# Reading a nanobody interface with a bacterial DUF86 protein

The target, a bacterial DUF86 domain-containing protein: MLPEDKDAGFLWDIREASLDIIEFTSGRTFNEFESNKMVRFAVERQILVIGEAAKGISSALKVKTPGIPWGAIIAQRNILAHEYGEILVERVWRVAKDNIPELLKQIEPFIPDMPE

The starting nanobody: EVQLVESGGGLVQPGGSLRLSCAASGFPFEYYFMSWVRQAPGKGLEWVSYITGTVGKTNYADSVKGRFTISRDNSKNTLYLQMNSLRAEDTASYYCARIRPSHGGYDVWGQGTLVTVSS

Predicted structure:
């Protein structure tokens, strides 16, 4: 099995986690997000899932997708491990509202055709 | 609450055309992949077409390719199926369905709209 044979599964994982983040933050203000620990933890969890799936994406696909910042996506996981407080909450919010919608758009052409 | 509501079905002669609509609400429609699925009287479900979210990549079952066109208007949260050159075998209830974010099926269905192709 070639490394790129697993890309489909990782792309679906990134998509599912991204949609979760969109739905968790939809209709909320930053103040509402900041004051809701359950929503914040859920978003942080899905950012970690995205980062882990991005680590699995093959070099072949990464070369074909120079517009996707795979390194930055993977590094988000490390930021969650090391940042605290207000900085972390603002960072997570910006990722959710700014980066995730763009990521969903960028990966969409590479999601494999639905088999049935 | 997540909802899909189809409309536009009816009686049409062979060779005719219909446009089906599916109004979506309660979820971020523009990011979800969407599908049309049909069920002829007394038969199982048959996939017709799907369309991806913001990019809008499409695919069709061989039985409808060249005759049907799936499209979406994300500003109106509406999915469409333009059906041309209709045949008797296209007679079915047509369902709008939301494709599950994780591969492998549909998680929301409309109630369906009946298309009858008869002379």
């Amino acid at each position: 099995m070639l490394p790129e044979d697993k890309d489909a599964g990782f792309l679906w994982d990134i998509r599912e986690a991204s949609l979760d983040i969109i739905e968790f933050t939809s209709g909320r203000t930053f103040n509402e997000f900041e004051s809701n620990k359950m929503v914040r933890f859920a978003v942080e969890r899905q950012i970690l899932v995205i980062g882990e799936a991005a680590k699995g994406i093959s070099s072949a696909l990464k070369v074909k997708t120079p517009g996707i910042p795979w390194g930055a996506i993977i590094a988000q996981r490390n930021i969650l491990a090391h940042e605290y407080g207000e900085i972390l909450v603002e960072r997570v919010w910006r990722v959710a509202k700014d980066n995730i919608p763009e990521l969903l758009k960028q990966i969409e052409p590479f999601i494999p055709d639905m088999p049935e | 609450e997540v909802q899909l509501v189809e409309s536009g079905g009816g009686l049409v002669q062979p060779g005719g055309s219909l446009r089906l609509s599916c109004a979506a609400s309660g979820f971020p429609f523009e990011y979800y992949f969407m599908s049309w699925v049909r069920q002829a009287p007394g038969k199982g479900l048959e996939w017709v077409s799907y369309i991806t979210g913001t990019v809008g990549k499409t695919n069709y079952a061989d039985s409808v390719k060249g005759r049907f066109t799936i499209s979406r208007d994300n500003s109106k949260n509406t999915l469409y199926l333009q059906m041309n050159s209709l045949r008797a075998e296209d007679t079915a209830s047509y369902y709008c369905a939301r494709i599950r974010p994780s591969h492998g099926g549909y998680d929301v269905w409309g109630q369906g709209t009946l298309v009858t192709v008869s002379s």

The site is mostly helical. One stretch of the target supplies W12, R15, E16, L19, I22 and E23, while another supplies P101, L104, E108 and P109, followed by a loop carrying I111, D113 and M114. The nanobody's CDR1 bridges the two stretches, CDR2 gathers around E108 and D113, and CDR3 reaches toward W12 and E16.

Residues are numbered sequentially along each chain, without an antibody numbering scheme. Every structure and binding effect described here is a computational prediction, not a measurement. Each round makes one nanobody substitution in the best design so far, initially the starting sequence.

## Round 1: Y50F

In CDR2, Y50 hydrogen-bonds to the target's D113 and rests against M114. Removing its hydroxyl is predicted to be damaging. Phenylalanine only grazes those two residues, and the nanobody's Y32 also loses its packing against target E23. The hydroxyl probably tethers this position to the target's loop.

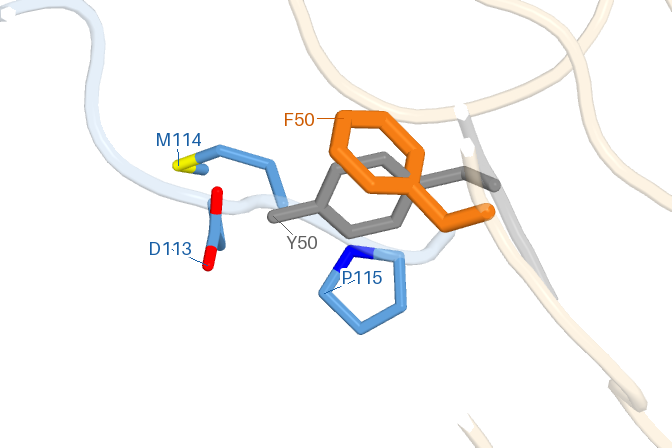
Y50F beside target D113, M114 and P115, with the old side chain gray, the new one orange and target residues blue. Each close-up shows one of several predicted models, with close polar atoms joined by dashes; the discussion ignores those that don't recur across predictions.

## Round 2: Y50R

The same tyrosine, with its contacts to target D113 and M114, now becomes arginine. This is predicted to be tolerated, but without a gain, so tyrosine stays. Arginine lies against M114 and hydrogen-bonds to its backbone. Together, the two variants suggest that a long hydrogen-bond donor matters more here than an aromatic ring.

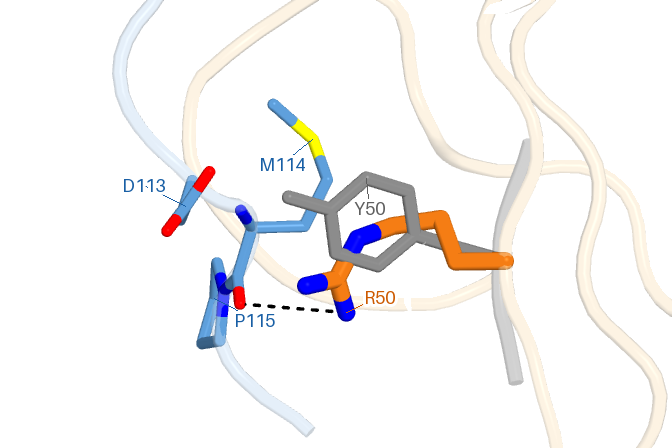
Y50R with target D113, M114 and P115.

## Round 3: F33N

F33 in CDR1 nestles among the target's W12, R15, E108, I111 and M114. With asparagine, the modelled interface deteriorates sharply. The nanobody can no longer be placed reliably, so new contacts cannot be read. A small amide presumably cannot replace the broad nonpolar surface of the ring.

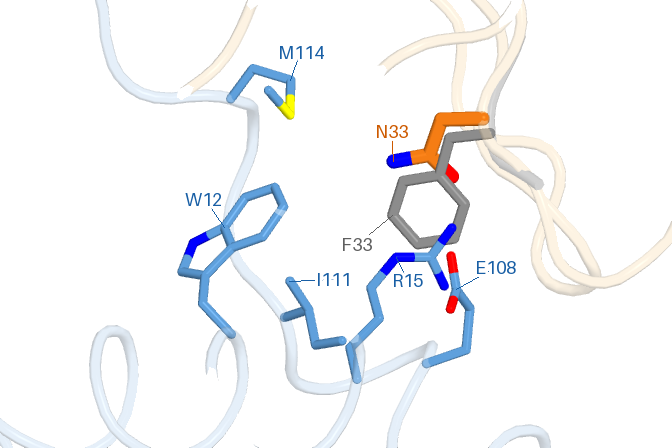
F33N among target W12, R15, E108, I111 and M114.

## Round 4: G53Y

G53 in CDR2 hydrogen-bonds to target E108 through its backbone. Tyrosine here is expected to hurt badly, and the binding arrangement becomes uncertain. A plausible reason is that a backbone this close to the target leaves no room for a large ring.

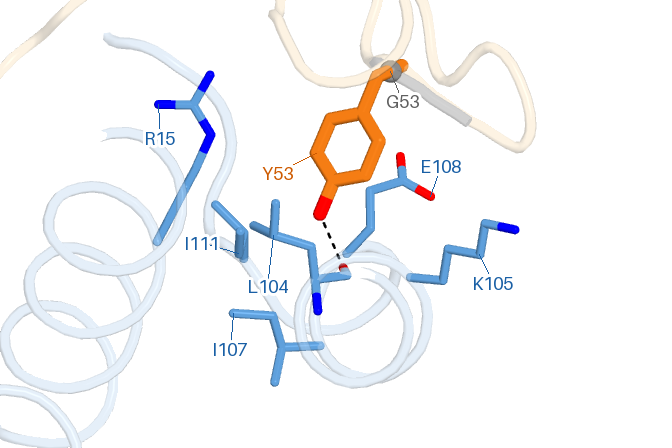
G53Y with target R15, L104, K105, I107, E108 and I111.

## Round 5: P28T

The CDR1 residue P28 leans on the target's I22 and E23. Changing it to threonine makes the modelled interface deteriorate. Threonine keeps the I22 contact and even hydrogen-bonds to E23 through both backbone and side chain, so the contacts don't explain the loss. Proline's rigidity may be worth more than those bonds.

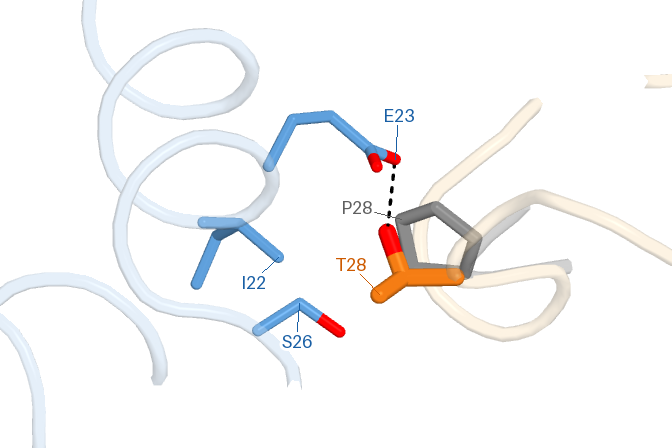
P28T near target I22, E23 and S26.

## Round 6: F33D

Aspartate takes the place of F33, the ring touching target W12, R15, E108, I111 and M114. The substitution is predicted to be severely damaging, and no dependable complex emerges. As with asparagine, lost nonpolar bulk is the likely cause, perhaps compounded by a negative charge near E108.

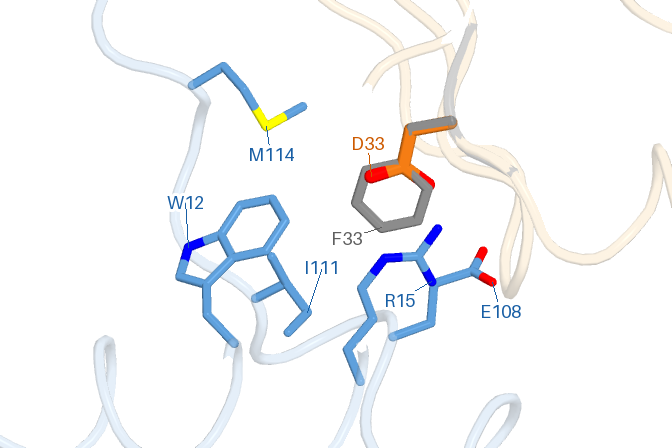
F33D laid onto the earlier design's pose, with target W12, R15, E108, I111 and M114.

## Round 7: G53V

Valine replaces G53, whose backbone bonds to target E108. It is expected to hurt, though less than tyrosine. The backbone bond survives, but the nanobody's F33 loses contact with target I111. Both variants fit a tight spot where added bulk shifts the loops, or a turn that needs glycine's flexibility.

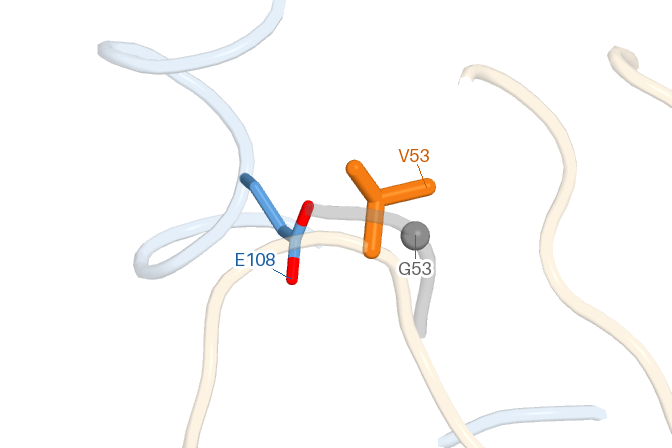
G53V beside target E108.

## Round 8: T52S

T52 in CDR2 both touches and hydrogen-bonds to target E108. Serine is predicted to be tolerated, leaving the design about level, and is not carried forward. It keeps the hydrogen bond but gives up the packing, which suggests the hydroxyl is the useful part.

Elsewhere, the nanobody's R98 and R100 gain salt bridges to target E23 and E16, respectively, and R100 meets L19. CDR1 meanwhile loses some packing against L19 and E23, so the changes may cancel.

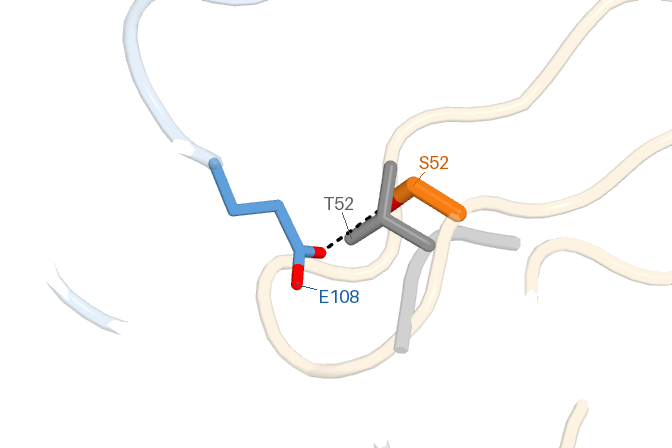
T52S beside target E108.

## Round 9: H103F

H103 in CDR3 sits against the target's W12. When it becomes phenylalanine, the modelled interface deteriorates. The new ring scarcely reaches W12, so its greater hydrophobicity apparently has little to work with.

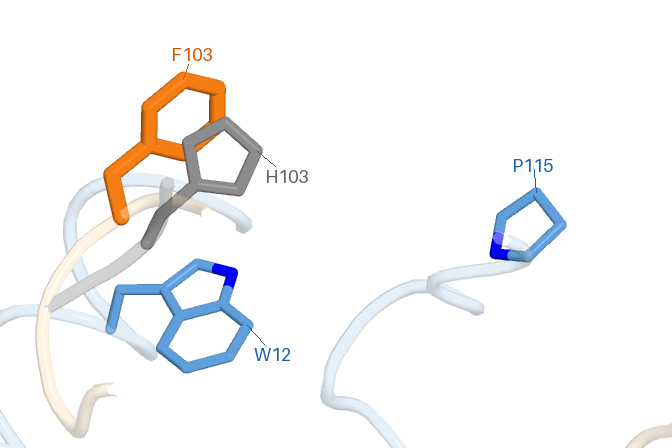
H103F with target W12 and P115.

## Round 10: P28D

P28, the proline against target I22 and E23, is changed to aspartate. This is expected to hurt greatly, and the nanobody's position is left in doubt. Like threonine, aspartate gives up proline's constraint on the loop. A negative charge beside E23 could explain why it fares worse still.

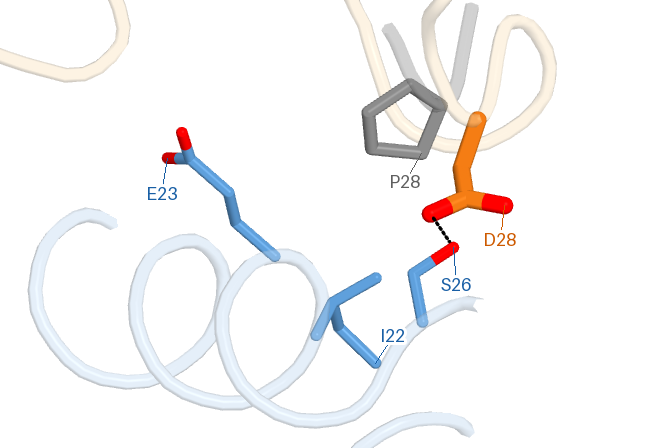
P28D near target I22, E23 and S26.

## Round 11: N59F

N59 in CDR2 makes only glancing contact with target D113. Phenylalanine is predicted to be damaging. It finds no lasting partner, and D113 loses both its hydrogen bond with the nanobody's Y50 and its salt bridge with K57. The ring seems to disturb its neighbours while adding nothing itself.

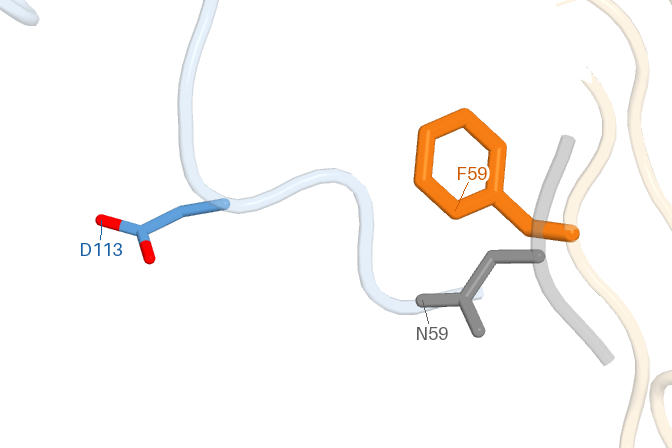
N59F near target D113.

## Round 12: P101I

The nanobody's P101, in CDR3, rests on the target's E16 and L19. With isoleucine, the modelled interface improves, and this becomes the best design so far.

I101 reaches target W12 and M114, and its backbone hydrogen-bonds to E16, using an amide hydrogen that proline lacks. The nanobody's R98 gains a salt bridge to E23, while R100 engages both the charge and the backbone of E16. Two CDR1 contacts go, P28 with E23 and Y31 with L19. Similar salt bridges appeared with T52S for no net gain, so isoleucine's own contacts may be what makes the difference.

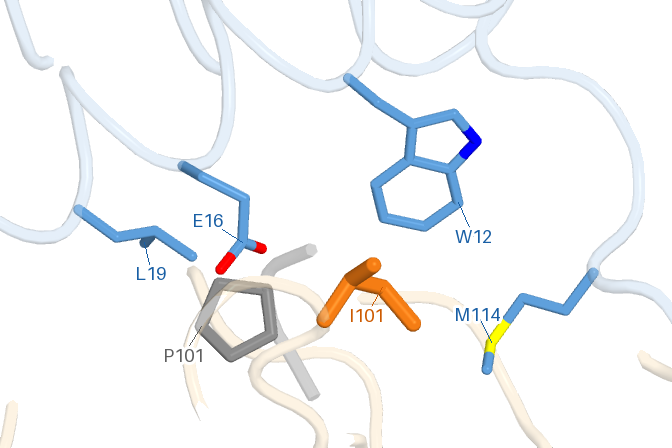
P101I with target W12, E16, L19 and M114.

## Round 13: Y32K

In the design now carrying P101I, CDR1's Y32 covers target L19 and E23 and hydrogen-bonds to E23. Lysine is predicted to be highly damaging, with no trustworthy placement of the nanobody. Although its charge complements E23, a flexible chain probably cannot reproduce the ring's flat contact with the helix.

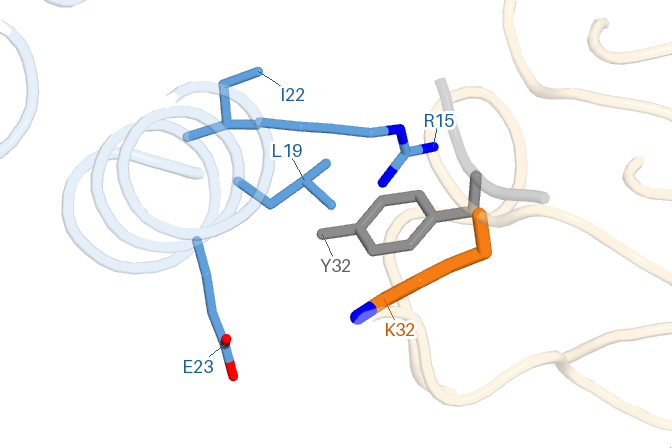
Y32K with target R15, L19, I22 and E23.

## Round 14: S102W

S102 in CDR3 now fits against target E16, hydrogen-bonding to it through both backbone and side chain. Tryptophan causes a steep deterioration of the modelled interface, and the complex is too uncertain to inspect. Losing the hydroxyl while adding so much bulk likely disrupts the loop's fit around E16.

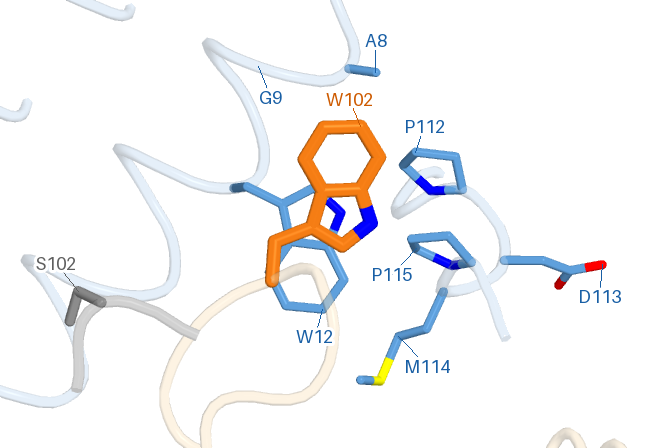
S102W laid onto the earlier design's pose, with target A8, G9, W12, P112, D113, M114 and P115.

## Round 15: T54V

T54 in CDR2 hydrogen-bonds to target E108 through its backbone and its hydroxyl. Valine, similar in shape but nonpolar, is predicted to be advantageous, and it joins P101I in the best design so far.

V54 keeps the backbone bond and gains a contact with target K105, plausibly along the hydrocarbon part of the lysine. E108 has several other hydrogen-bond partners in CDR2, which may make this hydroxyl expendable.

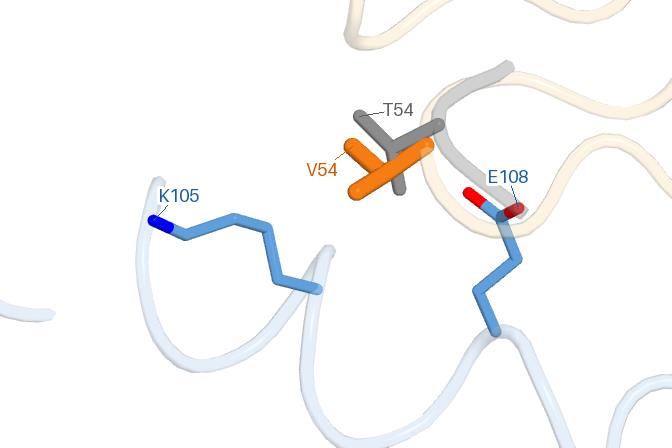
T54V with target K105 and E108.

## Round 16: F33T

With both substitutions in place, the nanobody's F33 contacts target W12, R15, E108 and I111. Threonine is expected to hurt. It merely brushes R15, although the nanobody's V54 picks up packing against E108. The loss is milder than with asparagine or aspartate, but those were tried on the starting design. All three point to a need for nonpolar bulk.

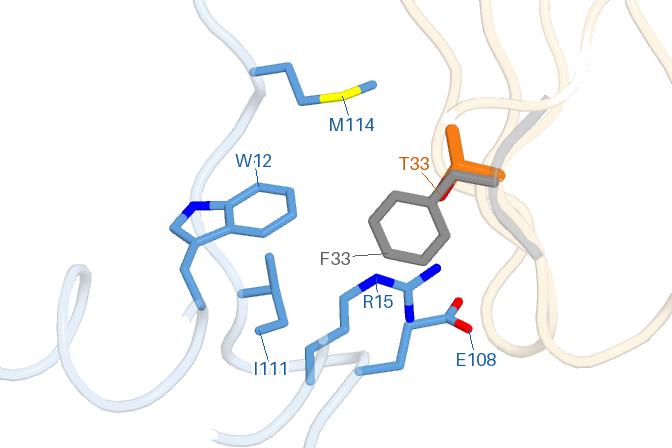
F33T among target W12, R15, E108, I111 and M114.

## Round 17: R100Q

R100 in CDR3 now forms salt bridges with the target's E16, D20 and E23, hydrogen-bonds to the E16 backbone and lies across L19. Glutamine is predicted to do major damage, leaving no credible binding arrangement. Shorter and uncharged, it presumably cannot hold this acidic cluster as arginine does.

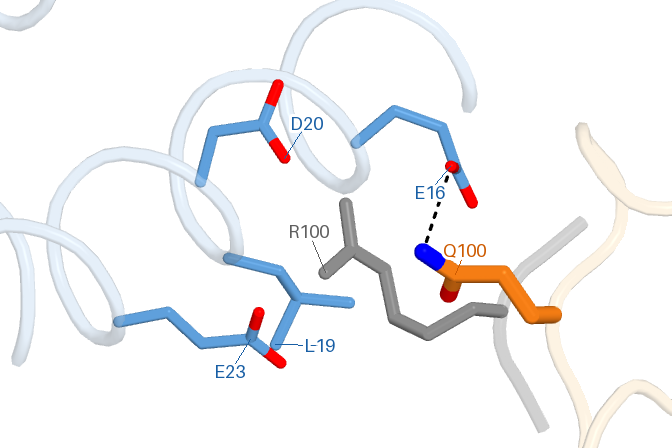
R100Q with target E16, L19, D20 and E23.

## The resulting design

The best design overall carries P101I and T54V. Its interface is confidently modelled, and it is predicted to be far better than the start.

Its sequence: EVQLVESGGGLVQPGGSLRLSCAASGFPFEYYFMSWVRQAPGKGLEWVSYITGVVGKTNYADSVKGRFTISRDNSKNTLYLQMNSLRAEDTASYYCARIRISHGGYDVWGQGTLVTVSS

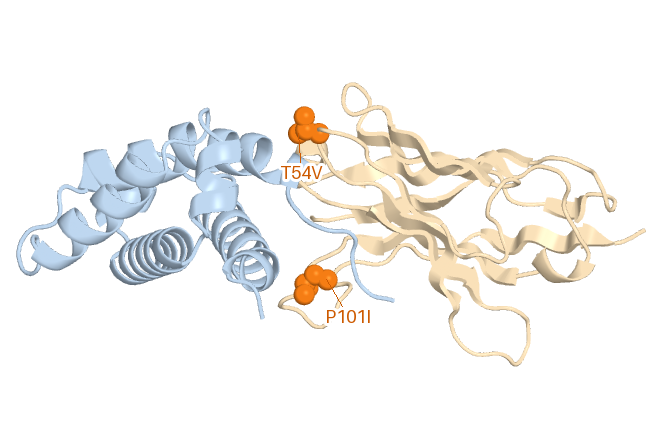
The final complex, with the target pale blue, the nanobody pale orange and side chains that differ from the start as orange spheres.

## What this target wants from a binder

The predictions favor a large nonpolar ring at nanobody position 33, set among target W12, R15, E108 and I111. Nearby, tyrosine at 32 covers L19 and bonds to E23, and proline at 28 meets I22.

Along the target's acidic stripe of E16, D20 and E23, they favor arginine at nanobody position 100, accompanied by R98. Position 101 does better with isoleucine, which offers a nonpolar side chain to W12 and a backbone donor to E16. Small, hydrogen-bonding serine suits 102, and histidine is preferred to phenylalanine at 103.

Around target E108, the favored CDR2 presents backbone hydrogen bonds from positions 53 to 55, with a hydroxyl at 52, glycine at 53 and valine at 54 facing K105. Position 50 appears to need a hydrogen-bond donor, tyrosine or arginine, that reaches the target's D113–M114 loop.

The predictions argue against small polar residues at nanobody position 33, added bulk at 53, 59 or 102, aspartate or threonine at 28, lysine at 32 and loss of the charge at 100. Extra hydrogen bonds alone are a poor guide here: P28T adds them and is expected to hurt, while T54V gives one up and is expected to help.